# Reading an Antibody Interface on a BglB-Family Antiterminator

One tyrosine sets the character of this site: it stands on a target helix, with a flat greasy ring and a polar hydroxyl on the same side chain. The target is a BglB-family transcriptional antiterminator from Gammaproteobacteria, and the binder is an antibody Fv.

Target: MPTHFRVVDKPMDQQTLFAELCQQLLEEGFVDAEFHASVVEREAIVSTMLGDGIALPHSLGLLAKKTVVYTVIAPQGIAWGDETAHLIFLLAISKREYEEAMAIYDIFVTFLRERAMSRLAATRSFDEFKTVAMECVSRF

Starting design: VH: QVQLVQSGAEVKKPGASVKVSCKASGYTFGFYFYSWVRQAPGQGLEWMGWILGYNGRSNYAQKLQGRVTMTTDTSTSTAYMELRSLRSDDTAVYYCARSGFIDLFELHLWGRGTLVTVSS VL: DIQMTQSPSSVSASVGDRVTITCRASQGISDSVAWYQQKPGKAPKLLIYASDVLKSGVPSRFSGSGSGTDFTLTISSLQPEDFATYYCQQDVGNDITFGGGTKVEIK

Here is the predicted structure of the unmutated complex.
């Protein structure tokens, strides 16, 4: 997952973030062309901000051809409605893998219960992120 | 273990209000949508609206706008639906149902239902 | 609102028969359809989502198909426990809409 991990250490807005991540996933064959617009549409229905600077953007429906989670750490923050996101997980979920991929959802629930999001948002490399995430999960 | 437990049956007169509860157990309440779906005797399923557990944001069925209010109480892991100005055709079994944060409308967990009877 | 027109309203069939239930959306909804089974006195149970994905634990005799506006639920060999009412549901947009239901009676 190192190719789906990014630290954005400069000003950036949500529109540009969605465009860049969705274009990469399109080029890699994880999604089709309608995915980007669907992510924008889904965000407009109800914000995917969970609180504490954490957002889980995703498409309406299960539009991915292959499942992937794109992790973004934004130390300067990205405006997300009336709030600011510092840890962003773009979820591209394939309908063929949905029930198997529900483990991703359980990991996020674990992170919130363990209040791990601030520590994860403080990491600056994939290896550092993976270490902190593994520590949070291993407590169960 | 993972379940939605609804409040008990109610009998109401026309013009009254009813508030039905739906208590979640066995999982973290806030990361799900909770839909309310009703079914009049011998009739089909009618969606009433959804509410998001963590922030209370809701969307109501157009025909019920103005008569329905959905709320949550995260401290008790409970979703509520209140229907006002009751009429006899509001007699139904009222279900709460959960969908995931990722797929808003796949209702994979249901309560057992609450019968609300509206009669003179 | 997207209307879901479900047919037939009822069917009487024998054990072992193939049963097909159809649902038509008033506008294109891609594959955003779910199917539910409801037995008398019970809450609905999800069978199929995303038009053709079988929920875990549901018998393989159930299958779904369709995209766009026309969707089907098929029971390949009807069993006695399949006596129930079946509902389609659109799961796109802000609102949820159910079909009118199909009652399957075992004869």

That tyrosine is Y105. Nearby lie the loop V46 to L50, the basic loop residues K95 and R96, and the helix residues Y98 and E99. Binder residues carry the label VH or VL; unlabelled residues belong to the target. Numbering runs sequentially along each chain.

Structures and rankings alike are computed, not measured, so each effect on binding is a prediction. Each round tests swaps on the parent sequence, the best-ranked design so far.

## The V46 to L50 loop

Q: VH Y32F/Y54W alters CDR-H1 and CDR-H2, while VL K55M alters CDR-L2. How does the design rank?

A: It ranks worse in silico, so the parent sequence stays. VH F32 still touches Y105. VH Y54 contacts M49 and L50 and hydrogen-bonds to M49's backbone; W54 reaches L50 and L112 instead. Losing that polar link, which tryptophan has no hydroxyl to replace, is one plausible cost. VL M55 makes no steady contact.

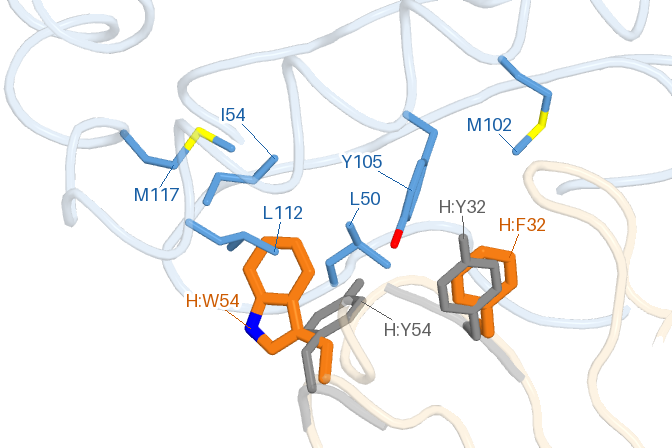
VH Y54W/Y32F near L50, Y105 and L112, with the old binder laid onto the new pose; old side chains are gray, new ones orange and target residues blue. Dashes in these pictures mark polar contacts in a single prediction; the text follows the consensus of the predictions, so the two can differ.

Q: What follows from VH L52V/R57Y in CDR-H2 with VL A50W in CDR-L2?

A: Predicted affinity falls, and the parent sequence is kept. VH V52 and Y57 both rest on V46. VL W50 adds contacts with G61 and L62 but gives up its backbone hydrogen bond to K95, and nearby VL S56 loses its side-chain bond to E99. Tryptophan's bulk probably disturbs this edge.

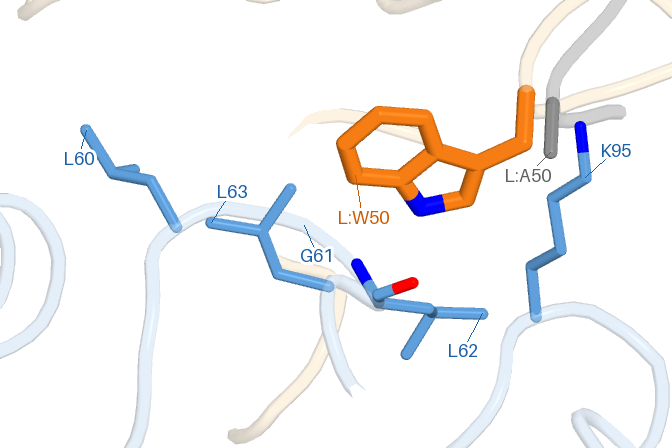
VL A50W beside G61, L62 and K95.

Q: VH F33W sits in CDR-H1, R57S in CDR-H2 and L104G in CDR-H3. Does the trio help?

A: It underperforms in silico; nothing is carried forward. VH F33 and R57 both pack against V46, but W33 leaves it and S57 only grazes it. VH L104 covers R42, whereas G104 touches nothing steadily. Glycine has no side chain to fill that space, a likely part of the loss.

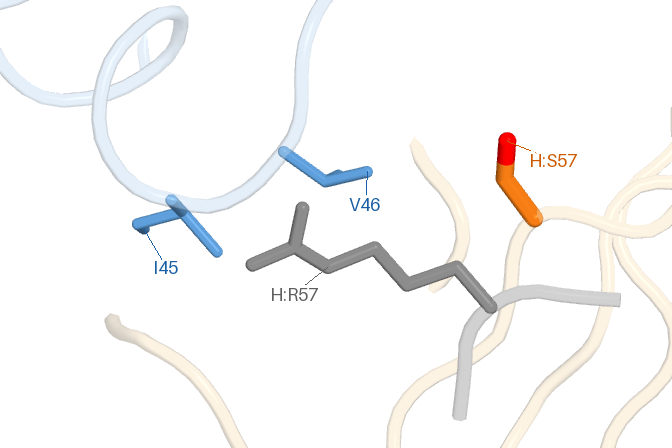
VH R57S beside I45 and V46.

## The Y105 helix and the K95/R96 patch

Q: VH F31L/Y54H changes CDR-H1 and CDR-H2, and VL D52K changes CDR-L2. What is the result?

A: Predicted affinity falls steeply, leaving the parent sequence in place. There, VH F31 nestles among L50, Y105, V109 and L112, VH Y54 holds M49 and L50, and VL D52 forms salt bridges with K95 and R96. The model offers no trustworthy arrangement for the new side chains. Lysine at VL 52 would set positive charge against positive charge, a plausible contributor.

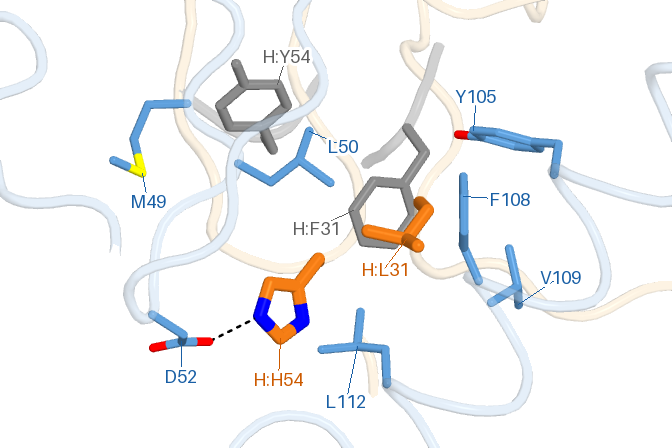
VH F31L/Y54H near M49, L50, Y105 and V109.

Q: And VH Y54I in CDR-H2, with VL D52Y in CDR-L2 and G93R in CDR-L3?

A: This ranks far worse, and the parent sequence survives unchanged. Again the predicted complex is too uncertain to read new contacts. What is at stake is VH Y54's hold on M49 and L50, VL D52's salt bridges and VL G93's slight touch on I45. Tyrosine cannot supply aspartate's negative charge to K95 and R96, which may explain part of the drop.

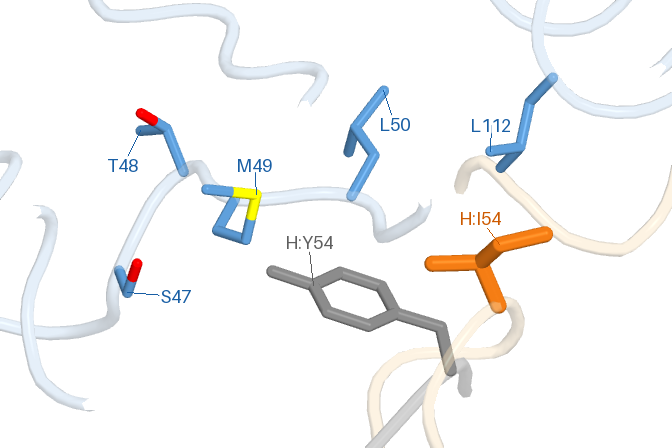
VH Y54I near T48, M49 and L50.

## The H58 to L62 loop

Q: VH F31T is in CDR-H1, R57W in CDR-H2 and D103Y in CDR-H3. How do they fare together?

A: They rank worse, so none is adopted. The pose shifts: VH Y103 moves beyond Y98 to a broad area including H58, L62 and I93, with hydrogen bonds to S59 and G61's backbone. VH W57 trades V46 for L50. Meanwhile VH T31 keeps only D106, abandoning the greasy pocket around L50 and V109. Threonine's smaller, more polar side chain may suit that pocket poorly.

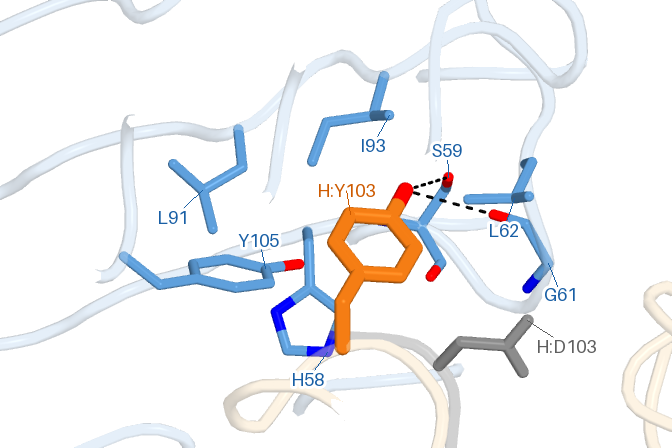
VH D103Y among H58, S59, G61, L62 and I93.

Q: Consider VH Y32M in CDR-H1 with F101S/I102V in CDR-H3. What changes?

A: The design underperforms the parent sequence, which remains the base. VH F101 fills a pocket formed by T48, L50, L56, H58 and Y105; S101 reaches only Y98 and Y105 in a shifted pose. VH V102 keeps Y105 but drops L91 and I93, and M32 merely brushes D106. A small polar serine probably cannot replace phenylalanine's apolar bulk.

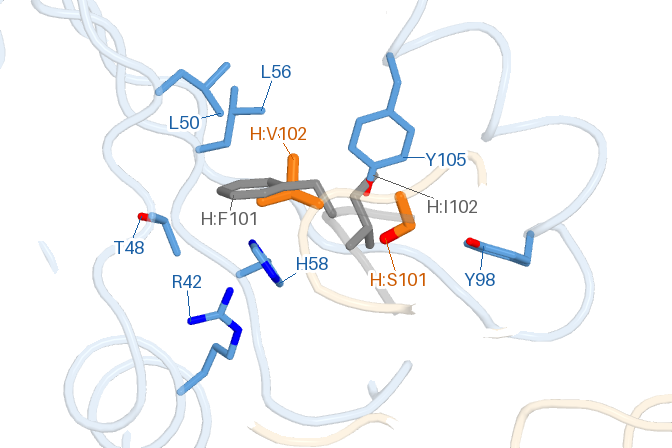
VH F101S/I102V near L50, L56, H58, Y98 and Y105.

## The light-chain edge

Q: VH N55S lies in CDR-H2, VL Y49I in the framework and VL D52G in CDR-L2. Where does this land?

A: It ranks worse, and the parent sequence holds. VL I49 keeps Y98 but lets go of L62, while VL S56 loses its hydrogen bonds to E99. VL G52 makes no steady contact where D52 bridges K95 and R96; losing that charge pairing is a reasonable suspect. VH S55 adds only a faint touch on L50.

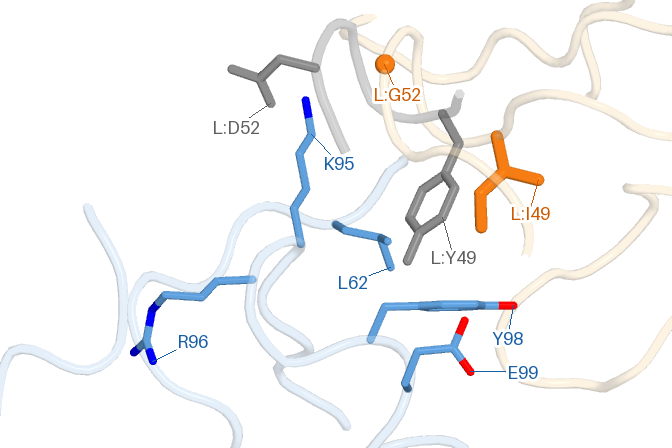
VL Y49I/D52G near L62, K95, R96, Y98 and E99.

## The greasy pocket around Y105

Q: VH F31V, L52I and F101L trim side chains in CDR-H1, CDR-H2 and CDR-H3. What is the effect?

A: Predicted affinity is essentially unchanged, so the parent sequence is retained. VH V31 keeps V109 but loses L50, Y105 and L112; L101 keeps Y105 but leaves the rest of its pocket. VH I52 packs on V46, and L104 gains L62 and Y98. All three swaps stay apolar, which may soften the lost contact.

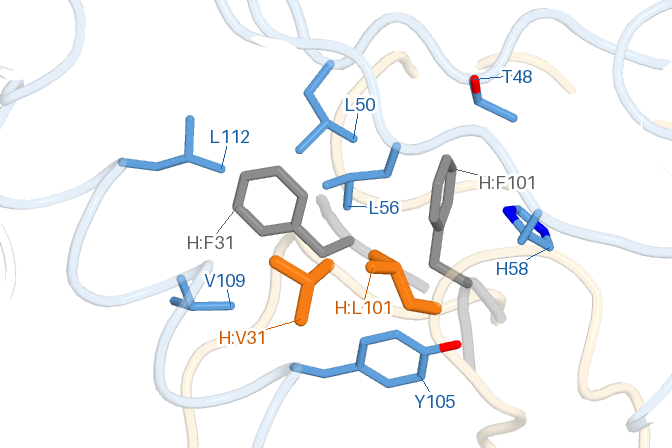
VH F101L/F31V among L50, L56, H58, Y105 and V109.

Q: VH T28I/Y32S is in CDR-H1 and Y54V in CDR-H2. Better or worse?

A: Worse, by prediction, and no swap is kept. VH I28 settles on V109, and S32 replaces ring packing on Y105 with a hydrogen bond. VH V54, however, loses M49 and barely meets L50. Valine is too small and apolar to reproduce tyrosine's combined packing and polar contact, a likely weakness.

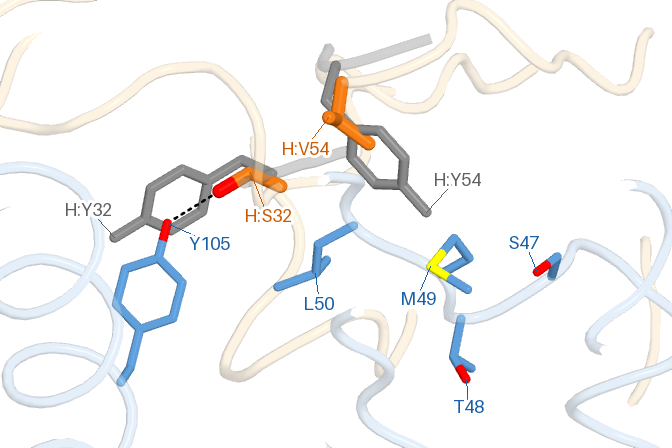
VH Y54V/Y32S near M49, L50 and Y105.

## From V46 to the Y98 helix

Q: VH R57V is in CDR-H2, E106Y in CDR-H3 and VL V53D in CDR-L2. What does the model predict?

A: A large fall in rank; the parent sequence goes on as before. VH R57 normally packs on V46, E106 grazes Y98 and VL V53 rests on K95. No new placement is reliable enough to interpret. The old contacts do not explain so large a loss, especially as an aspartate near K95 looks compatible by charge.

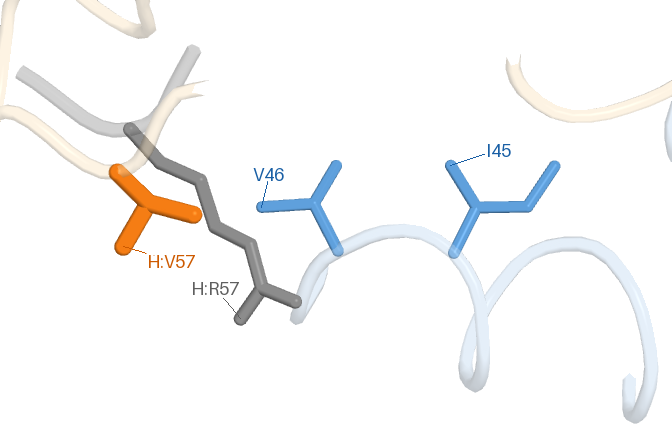
VH R57V beside I45 and V46.

Q: VH Y32L is in CDR-H1, L104Q in CDR-H3 and VL S56T in CDR-L2. How does this version compare?

A: It ranks worse, leaving the parent sequence intact. The pose shifts, and VH Q104 leaves R42 for L62 and Y98. VH D103 gains a salt bridge with R42, yet F101 loses L56 and L32 hardly meets Y105. VL T56 preserves both hydrogen bonds to E99. Polar glutamine may be a poor match for its new, largely apolar surroundings.

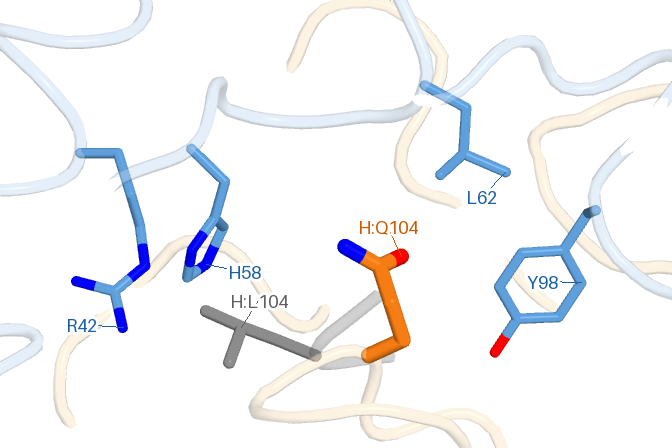
VH L104Q near R42, L62 and Y98.

Q: VH F31L/Y32M alters CDR-H1 and F101Y alters CDR-H3. What happens?

A: Predicted affinity drops, and the parent sequence is unchanged. VH L31 keeps most of its packing but loses L112 and the backbone hydrogen bond to Y105. VH M32 slips to a faint touch on M102. VH Y101 leaves T48, L50, L56 and H58 for I93 and Y98; its added hydroxyl may fit the original greasy pocket badly.

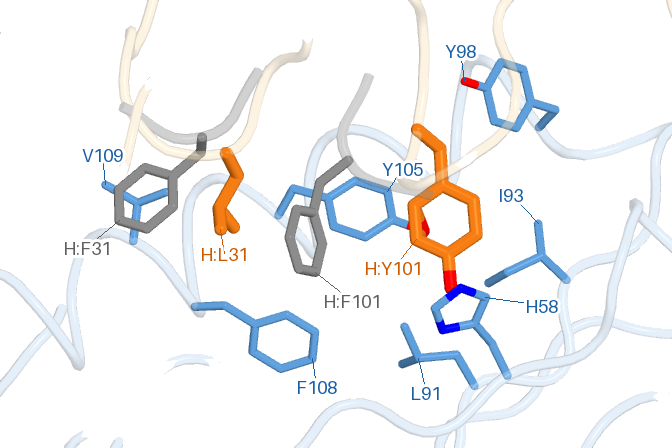
VH F101Y/F31L near I93, Y98, Y105 and V109, with the old binder laid onto the new pose.

## The Y98 and M102 face

Q: VH G100S/E106I changes CDR-H3, and VL K55Y changes CDR-L2. How does the model rank them?

A: Far better: all three swaps join the parent sequence. VH S100 meets M102, I106 packs on Y98 and VL Y55 packs on E99, where the original residues do little. VH Y32 also gains a hydrogen bond to D106, though VL S56 loses one to E99. Exchanging charged glutamate for apolar isoleucine plausibly suits Y98's ring, but the round cannot isolate that effect.

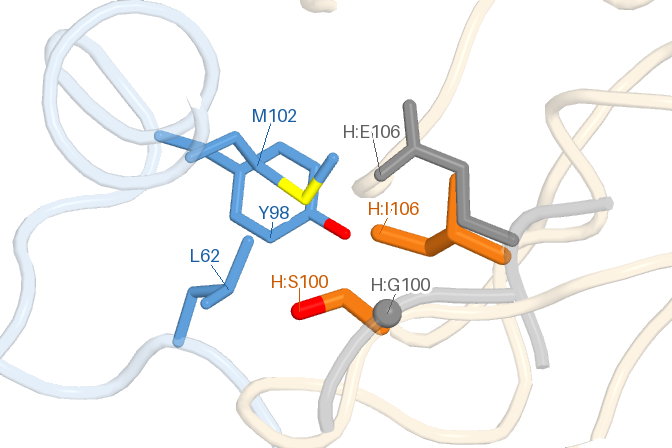
VH E106I/G100S near Y98 and M102.

Q: On this updated parent sequence, VH R57I changes CDR-H2 and D103A/L104M changes CDR-H3. What now?

A: The design outperforms its parent in silico, and these swaps are carried forward too. VH I57 keeps V46, while A103 keeps Y98 but releases L62. VH M104 holds R42 and adds I45 and L60; methionine's long apolar side chain may help there. VH H108 also gains a hydrogen bond to Y98. Credit remains shared.

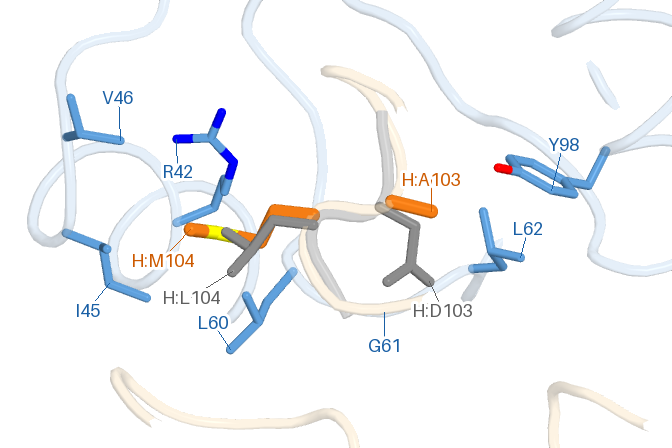
VH D103A/L104M near R42, I45, L60 and Y98.

Q: Next come VH Y32E in CDR-H1, S100P in CDR-H3 and VL Y55N in CDR-L2. Do they matter?

A: The ranking barely moves, so the parent sequence stays. VH E32 loses Y105 and D106, P100 keeps M102 but loses the hydrogen bond to Y98, and VL N55 abandons E99. These losses would suggest a penalty; the contacts do not explain its absence.

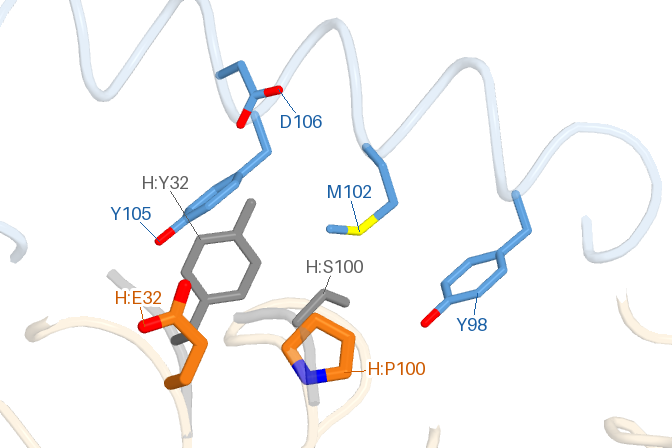
VH S100P/Y32E near Y98, M102, Y105 and D106.

## The outer heavy-chain rim

Q: VH F29D is in CDR-H1, L52F in CDR-H2 and VL D95T in CDR-L3. What is their combined effect?

A: Predicted affinity is about level, and the swaps are not adopted. VH D29 brings negative charge near D106, while F52 gains packing on V46. VH Y54 loses L50 and its bond to M49's backbone; VL T95 still makes no steady contact. Unfavorable charge and added apolar packing may roughly offset.

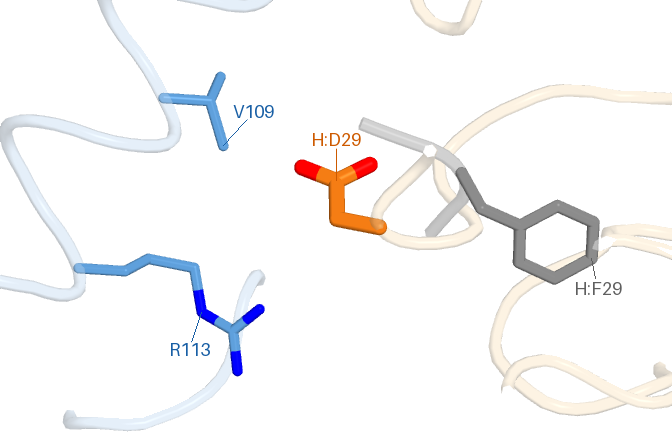
VH F29D near V109 and R113.

## The assembled interface

The best-ranked design combines VH R57I/G100S/D103A/L104M/E106I with VL K55Y. It ranks far better than the starting design, with a confident predicted interface.

Final design: VH: QVQLVQSGAEVKKPGASVKVSCKASGYTFGFYFYSWVRQAPGQGLEWMGWILGYNGISNYAQKLQGRVTMTTDTSTSTAYMELRSLRSDDTAVYYCARSSFIAMFILHLWGRGTLVTVSS VL: DIQMTQSPSSVSASVGDRVTITCRASQGISDSVAWYQQKPGKAPKLLIYASDVLYSGVPSRFSGSGSGTDFTLTISSLQPEDFATYYCQQDVGNDITFGGGTKVEIK

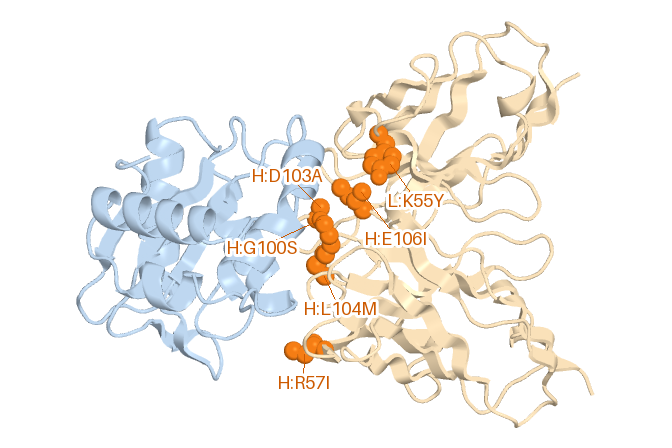
The whole final complex, with the target pale blue, the binder pale orange and side chains that differ from the start shown as orange spheres.

## What this target wants from a binder

The predictions favor an apolar heavy-chain core. VH F101 suits the pocket around L50, H58 and Y105; leucine is tolerated in one combination, while serine and tyrosine appear in worse-ranked ones. VH F31 is also a good choice, though valine passes once. At VH 54, tyrosine is the safest option: every replacement tried ranks worse, although its bond to M49 can vanish without a clear penalty.

Around Y98 and R42, the favored set is small alanine at VH 103, long apolar methionine at VH 104 and isoleucine at VH 106. Glycine or glutamine at 104 is best avoided. VH 57 gives no simple rule, since isoleucine joins a gain and valine a large loss.

On the light chain, the predictions favor keeping D52 opposite K95 and R96; lysine, tyrosine and glycine there all accompany losses. Small A50 and aromatic Y49 also look worth keeping, each on the evidence of one mixed round. VH Y32 and VL Y55 make sensible contacts, but their joint replacement costs little, so neither looks indispensable. Because swaps arrive together, these remain preferences, not proven rules.